Antibody Fv variants against a GST N-terminal domain-containing protein

Target, from a Gammaproteobacteria bacterium: MLMLYGHPLSAPTREIRVLCHQLSIEYEMVVVQQTEDPYLPEALNPLCKVPMIDDDGFVLSEVHAIQRYLVQSRCAAEQLYPAQIKARAVADQWLAWQQRLALQSAELLYCRKLNPQLEATGRVERAESNLAQLLPELQMALADGSVDGSGCSLVTIAVGVSLQQLSQSGFSLLPWPAIERLRLASAAWPGFALTGADATVSA

Starting Fv: VH: EVQLQESGAELVRPGTSVKMSCKAAGYNFLIYYLGWVKQRPGHGLEWIGDILPFDGTANYNEKFKGKATLTADTSSSTAYMQLSSLTSEDSALYYCARRDSSLEEGKSYWGQGTLVTVSA VL: DIVMTQSPASLSASVGETVTITCRASENVHFLLTWYQQKQGKSPQLLVYNAKKLAEGVPSRFSGSGSGTQFSLKINSLQPEDFGSYYCQHYSYPSSTFGTGTKLEIK

Predicted complex (target, then binder):
Amino acid sequence: MLMLYGHPLSAPTREIRVLCHQLSIEYEMVVVQQTEDPYLPEALNPLCKVPMIDDDGFVLSEVHAIQRYLVQSRCAAEQLYPAQIKARAVADQWLAWQQRLALQSAELLYCRKLNPQLEATGRVERAESNLAQLLPELQMALADGSVDGSGCSLVTIAVGVSLQQLSQSGFSLLPWPAIERLRLASAAWPGFALTGADATVSA
Amino acid sequence: EVQLQESGAELVRPGTSVKMSCKAAGYNFLIYYLGWVKQRPGHGLEWIGDILPFDGTANYNEKFKGKATLTADTSSSTAYMQLSSLTSEDSALYYCARRDSSLEEGKSYWGQGTLVTVSA
Amino acid sequence: DIVMTQSPASLSASVGETVTITCRASENVHFLLTWYQQKQGKSPQLLVYNAKKLAEGVPSRFSGSGSGTQFSLKINSLQPEDFGSYYCQHYSYPSSTFGTGTKLEIK
């Protein structure tokens, strides 16, 4: 049995849950109660290894390592993670890029919704500035087809989770129409529908 | 220090509704599930449900669907439970509790309980 | 919902005896099980979490065991303060039901 240690509000946790539901991987989730401050110093983070899985005694952390392990160990859908070496390298490049996006989307949600006292610190303005540098790159890649926004993959799962988190924070994606199309499309995928913070959204 | 302060005892009539509160302090109210537990005199503990205050997502014991409604007011760090269509079976002590476990240590935090007496 | 069943429902024992309380889940809950102790007139107190780990301050005479659907709480060398009620609770998200309870009384 696959055990997942995480939190429903954690974007990296949701990346794993979305993948599990898309692949029909059976898992049990242990909710680890923790702060979701993306800038919490490691010395003050009591649970620095979350999200973490325990797969029948095999313990693994780091969200994208976990995702790669799951798709490969379950002999699952090669469309989610390309086997061809150059295509795989490009997927890995975007997964690494997504971690920079994820930091900013988590920051906005945290400062605007989870701990609003932090809005006065300038953290929101810094995150928005960083997003203004990152989002044009994704917009162009979606528009020219370098990232396939029409299908479910490890890349579009990871990016999609960050985009849903941005939407929850109140950040507008209207300036980037290809990105907004991906956010809307991914929300309809079974993994996203089943793992949303507002699972009551039925329409 | 984590504290859960529940509202005072209620004496109510059958067929009515009651709403009780649980005011949280000493932690980030938005990101922890807050649970509700029923205990009738001489009986065990029954999990009613829990709520994640950030988005209001609530999970209910099937037995209490239609009976209990969980809400949270994030501006006051207060969770609420409403019980409807009260009967004598609803006379009980009702706890709020922070649902908690971690890889390194487990902790639990309980309110003092709200006594509800349903009397004709 | 997962149904949690405890045995026995009540138990009489003397100080110094060793007792075992069991908890059975209707579905696999893995190690996602907590044990509580409740003294009369008090809120429940955490004893064991993750099936086997002692909460801070809990004496080593308490031990939890099991996984999946079968769990036990063992109390070695009972002390006067150990008499009361004991409950298991699973927390296999999204539900979190309690066991039926065990009342431990002095003989």

The site combined target strands, including Met3, Tyr5 and Glu28 to Val31, with loops at His7 to Leu9 and Val32 to Thr35. It also took in the helical residues Leu109, Lys113 and Leu114, and Ala197 and Thr200 near the C terminus.

Every structure and binding outcome here was computed rather than measured. Antibody residues are marked HC (heavy chain) or LC (light chain) and numbered sequentially along each chain; unmarked residues belong to the target. Each step began from the best design so far, called the parent.

Step 1. HC Asp55 to Tyr, in CDR-H2, was paired with LC Ser96 to Asn, in CDR-L3. The starting Fv had no reliable placement from which to read contacts. Predicted affinity improved, and this variant became the parent. HC Tyr55 hydrogen-bonded to the Pro8 backbone and lay against Pro8, Leu9 and Ala197, while LC Asn96 made no lasting contact. Removing a charge beside this nonpolar patch may have helped, although neither substitution was tested alone.

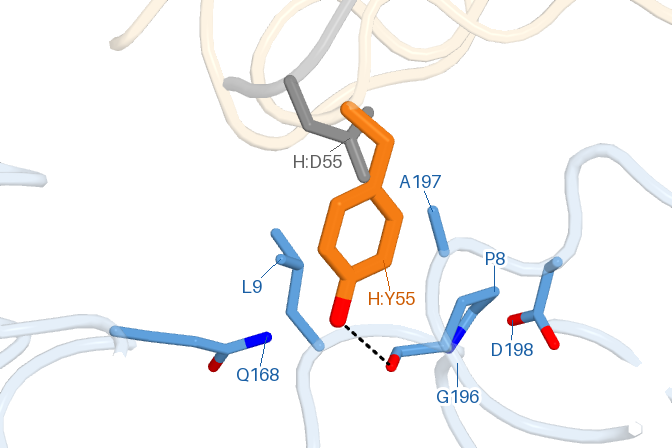
HC Asp55 to Tyr near Pro8, Leu9 and Ala197, with the old side chain gray, the new one orange and target residues blue. The close-ups each come from a single predicted structure, whose polar contacts are dashed; the text follows the consensus of the predictions, so the two can differ.

Step 2. HC Ile31 to Tyr changed a CDR-H1 residue that touched Leu9, Glu36 and Leu114 and hydrogen-bonded through its backbone to His7. All told, the variant was predicted to bind far more weakly, and it was dropped. The Fv could no longer be placed with confidence. A long phenolic side chain probably did not fit the space that suited compact, branched isoleucine.

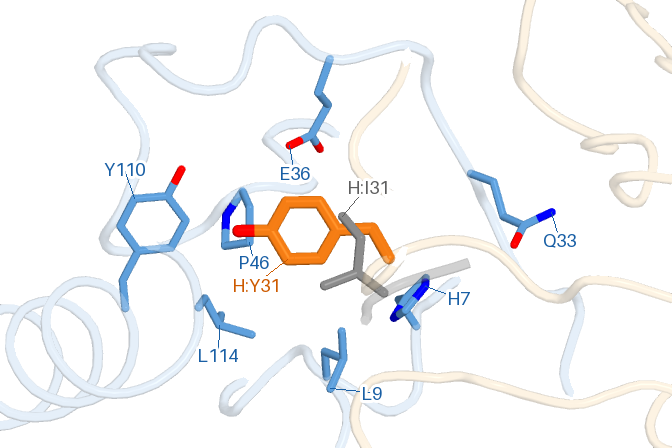
HC Ile31 to Tyr among His7, Leu9, Glu36 and Leu114.

Step 3. HC Ser102 to Ile, in CDR-H3, came with LC Tyr93 to Phe, in CDR-L3. The serine had no stable contact; the tyrosine rested on Met29 and Val31. Under these substitutions, modelled affinity went down, and the parent stayed. LC Phe93 kept both partners and made a backbone hydrogen bond with Met29, while HC Ile102 only grazed Val30 to Val32. The Fv shifted, separating HC Leu103 and LC Phe31 from Tyr5 and breaking the hydrogen bond from LC His30 to Glu28. Those losses may explain the decline.

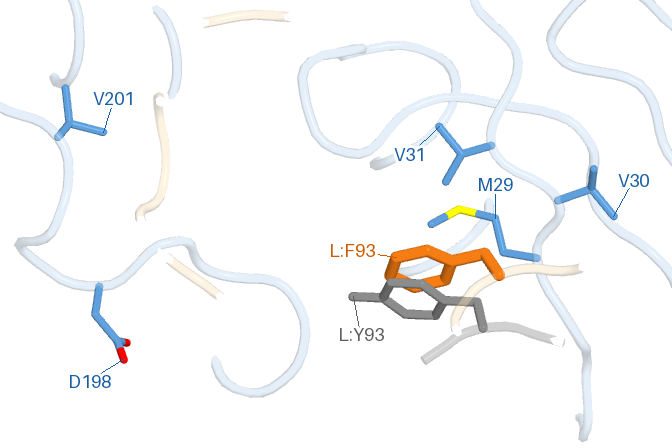
LC Tyr93 to Phe beside Met29, Val30 and Val31.

Step 4. HC Leu52 to Tyr, in CDR-H2, was combined with LC Tyr93 to Met. The leucine had touched Pro8, and the LC tyrosine Met29 and Val31. Per the model, the pair sharply lowered affinity, and it was discarded. No dependable binding geometry remained. Crowding near Pro8, loss of a flat ring against the strand, or both could have been responsible.

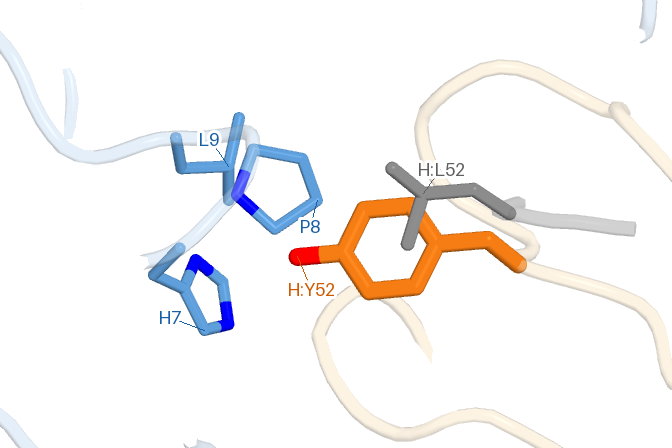
HC Leu52 to Tyr beside His7, Pro8 and Leu9.

Step 5. HC Leu52 to Ile revisited the Pro8 contact, together with HC Ser101 to His, where CDR-H3 brushed Val31 to Gln33. The pair badly hurt predicted binding and was not kept. Again the Fv found no convincing placement. Both variants replacing HC Leu52 had fared poorly, suggesting that its shape mattered, but each carried a second substitution.

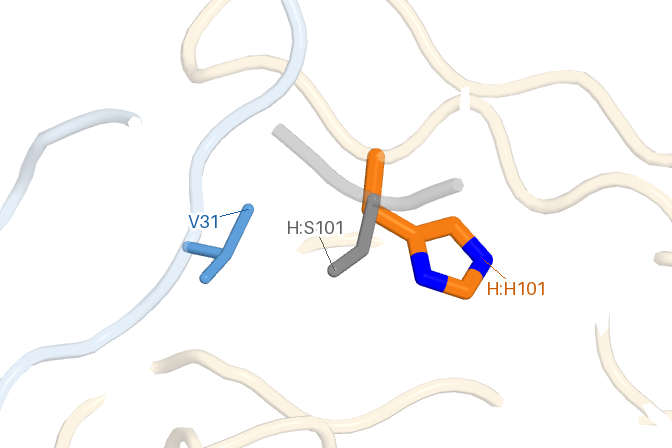
HC Ser101 to His beside Val31.

Step 6. HC Thr57 to Ser, in CDR-H2, accompanied LC His30 to Arg, in CDR-L1. The threonine had skimmed Ala197; the histidine had touched Met1 and Met3 and hydrogen-bonded to Glu28. The pair appeared inconsequential for predicted binding, so the parent stood. HC Ser57 met Val201 and HC Leu52 gained Leu9, while LC Arg30 retained only Met3. Gains may have balanced losses, or these contacts may have counted for little.

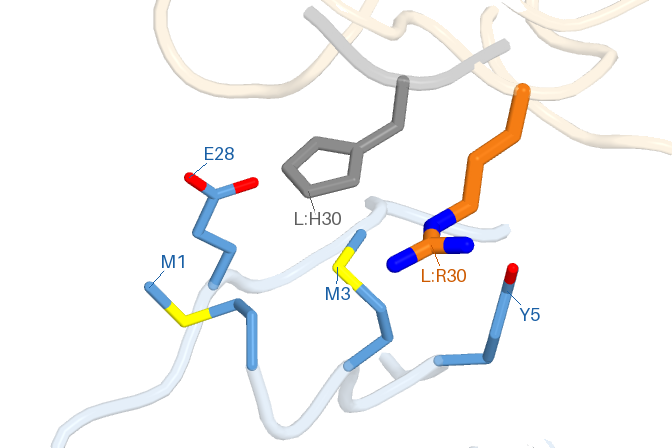
LC His30 to Arg near Met1, Met3 and Glu28.

Step 7. HC Tyr55 to Gly removed the ring lying on Pro8, Leu9 and Ala197, while HC Ser102 to Phe added one at a position without steady contact. Computed affinity was essentially unchanged, and neither was retained. HC Gly55 lightly touched the C-terminal stretch, and HC Leu52 gained Leu9. HC Phe102 settled against Tyr5 and Val32 as HC Leu103 lost Tyr5. Either the new ring compensated for the old, or HC Tyr55 was not essential.

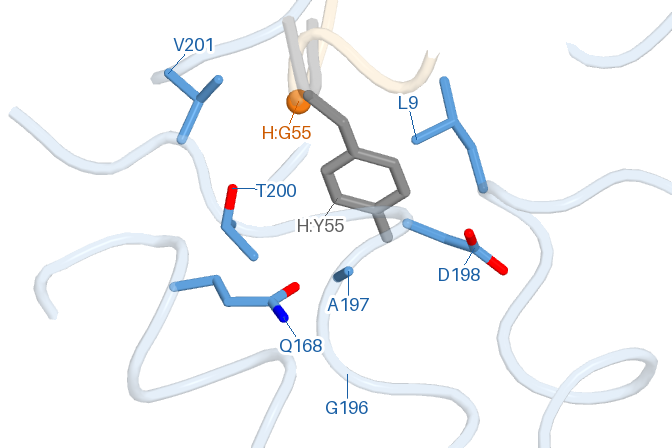
HC Tyr55 to Gly near Leu9, Ala197, Thr200 and Val201.

Step 8. HC Gly106 to Val altered a CDR-H3 residue with no persistent target contact. Overall, the variant was predicted to bind more strongly, and it became the parent. The valine made no steady contact either, but HC Leu103 gained Gln34 and Lys49, and HC Leu52 gained Leu9. Valine restricts the backbone more than glycine does, so it may have helped indirectly by shaping the loop.

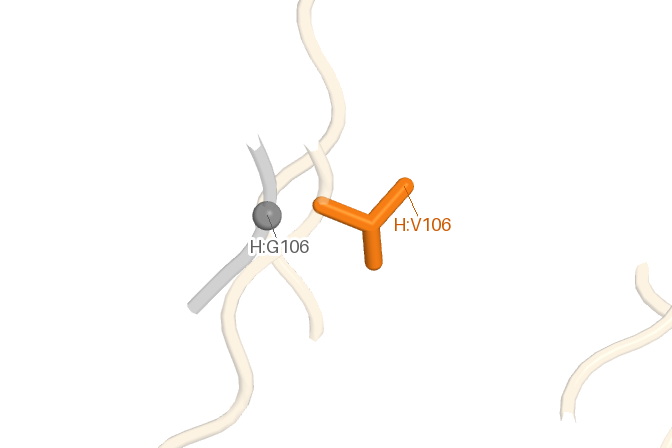
HC Gly106 to Val, with no target residue near enough to be drawn.

Step 9. HC Ala58 to Phe enlarged a CDR-H2 residue that did not engage the target. With this substitution, expected affinity fell, and alanine stayed. The ring found no stable partner. HC Leu52 lost His7, and hydrogen bonds from the HC Ile31 backbone to Gln33 and from LC His30 to Glu28 disappeared. The added bulk perhaps disturbed how the loops sat.

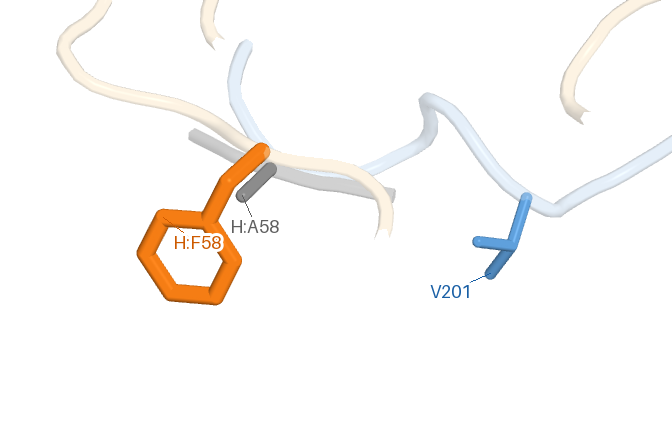
HC Ala58 to Phe near Val201.

Step 10. HC Thr57 to Arg was joined by HC Ser101 to Lys. In this parent the threonine had no regular contact, while the serine touched Val32 and shared a backbone hydrogen bond with Gln33. According to the model, the pair lowered affinity, and it was set aside. HC Arg57 found no partner; HC Lys101 kept the serine's contacts and added Val30. LC Tyr93 gained a backbone bond with Met29, while LC His30 lost its bond to Glu28. These contacts did not clearly explain the result, though a charge beside valines may have been costly.

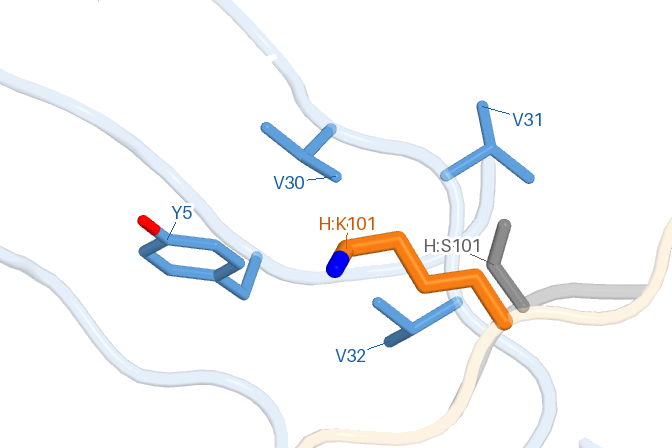
HC Ser101 to Lys near Tyr5 and Val30 to Val32.

Step 11. HC Ser101 to Ile changed the same neighbour of Val32 and Gln33, this time alone. It neither helped nor hurt predicted binding, and serine remained. The Gln33 bond survived a shift of the Fv, in which LC Tyr93 gained a backbone bond with Met29 and HC Leu103 lost Gln34, Lys49 and Val50. The position probably contributed mainly through its backbone.

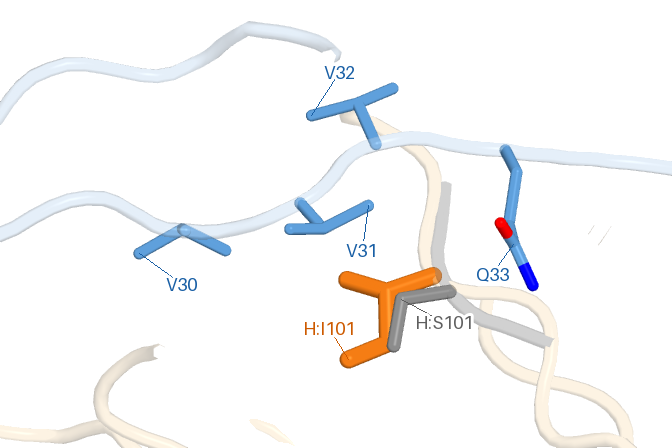
HC Ser101 to Ile alongside Val30 to Gln33.

Step 12. HC Tyr33 to Trp, in CDR-H1, came with HC Thr57 to Asn. The tyrosine had lain against Pro8 and Val31; the threonine had no steady partner. In the prediction, the pair appeared highly detrimental to binding, and it was dropped. HC Trp33 kept Pro8 and bonded through its backbone to Gln33 but lost Val31, while HC Asn57 grazed Ala197. HC Phe54 gained Leu109, but HC Ile31 lost its Gln33 bond and HC Leu103 lost Gln34 and Lys49. The larger indole may have fitted poorly, although its effect was not isolated.

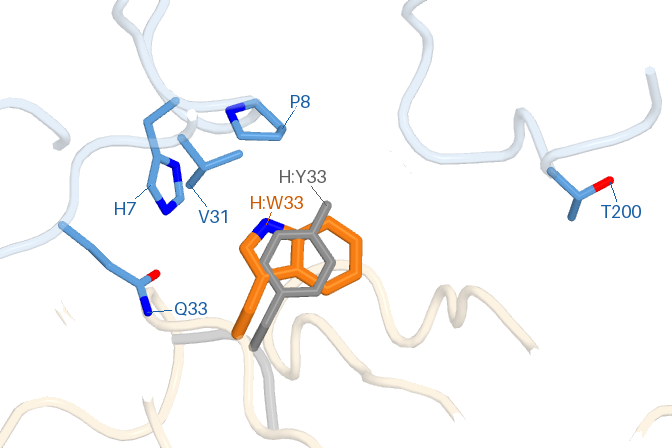
HC Tyr33 to Trp among Pro8, Val31 and Gln33.

Step 13. HC Tyr32 to Phe, in CDR-H1, was paired with LC Ser95 to Arg, in CDR-L3. The tyrosine had touched Gln33; the serine had no lasting contact. Predicted affinity improved, and both were carried forward. HC Phe32 lay against Gln33 and Gln34, and LC Arg95 formed a salt bridge with Glu28. The Fv shifted, adding hydrogen bonds from HC Arg98 to Thr35 and from the HC Tyr33 backbone to Gln33, and bringing HC Phe54 onto Leu109. HC Ile31 and HC Leu103 lost the same contacts as in step 12, so those were evidently dispensable here. The salt bridge was a plausible contributor, but neither substitution could be credited alone.

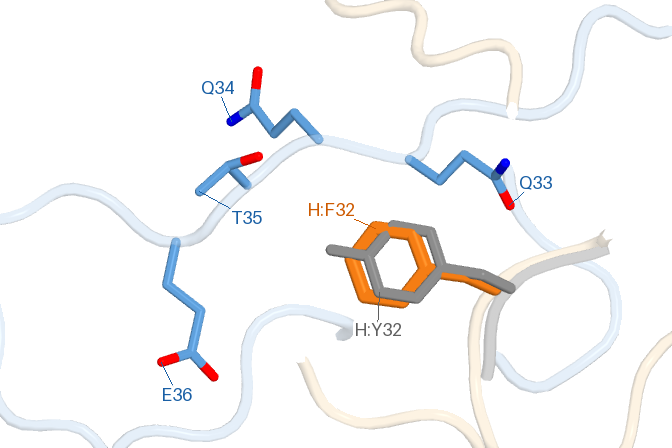
HC Tyr32 to Phe beside Gln33, Gln34 and Thr35.

Step 14. HC Arg98 to Tyr and HC Asp100 to Leu removed two CDR-H3 charges. The arginine had hydrogen-bonded to Thr35; the aspartate had bonded to the Thr35 backbone and touched Gln33 and Gln34. All told, the variant was predicted to bind much more weakly, and the parent stood. HC Tyr98 touched Gln33 and HC Leu100 touched Gln34, but neither bonded to Thr35. Bonds from HC Tyr109 to Thr35 and from HC Asn28 to the Leu114 backbone also vanished. New contacts from HC Leu103 to Val50 and from LC Ser92 to Glu28 and Met29 apparently could not replace this polar network.

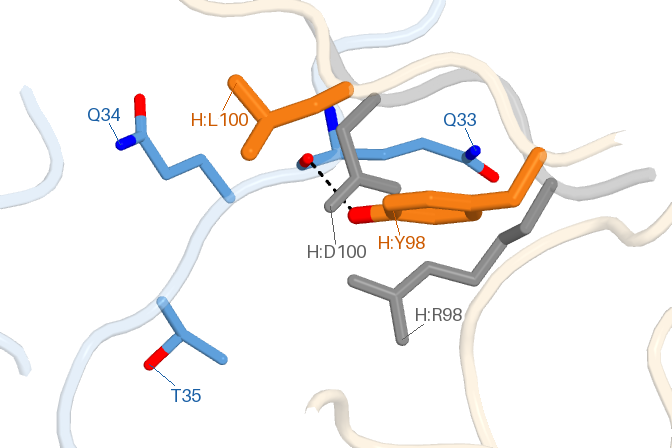
HC Arg98 to Tyr and HC Asp100 to Leu beside Gln33, Gln34 and Thr35.

The best design came from step 13 and was predicted to bind far better than the start, with a confidently modelled interface. It carried HC Tyr32 to Phe, HC Asp55 to Tyr, HC Gly106 to Val, LC Ser95 to Arg and LC Ser96 to Asn.

Final Fv: VH: EVQLQESGAELVRPGTSVKMSCKAAGYNFLIFYLGWVKQRPGHGLEWIGDILPFYGTANYNEKFKGKATLTADTSSSTAYMQLSSLTSEDSALYYCARRDSSLEEVKSYWGQGTLVTVSA VL: DIVMTQSPASLSASVGETVTITCRASENVHFLLTWYQQKQGKSPQLLVYNAKKLAEGVPSRFSGSGSGTQFSLKINSLQPEDFGSYYCQHYSYPRNTFGTGTKLEIK

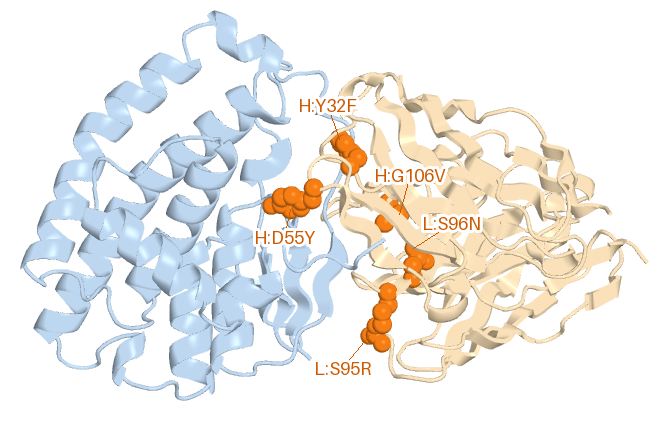
The final complex, with the target pale blue, the Fv pale orange and side chains that differ from the start as orange spheres.

Against this target, the predictions favored nonpolar side chains of fitting size over Leu9 and the nearby helix: aliphatic HC Ile31 and HC Leu52, and aromatic HC Phe54. They favored tyrosines at HC 33 and LC 93 over Pro8 and Val31, and a ring at HC 32 against Gln33 and Gln34. Polar groups were best met by polar partners, with HC Arg98, HC Asp100 and HC Tyr109 at Thr35, the HC Ser101 backbone at Gln33, and a positive charge at LC 95 opposite Glu28. Away from direct contact, valine was preferred to glycine at HC 106. The predictions disfavored aromatic bulk at HC 31 and HC 58. On the less certain evidence of paired substitutions, they also disfavored replacing HC Tyr33, HC Leu52 or LC Tyr93, putting lysine or histidine at HC 101, and trading the Thr35 hydrogen bonds for nonpolar contact.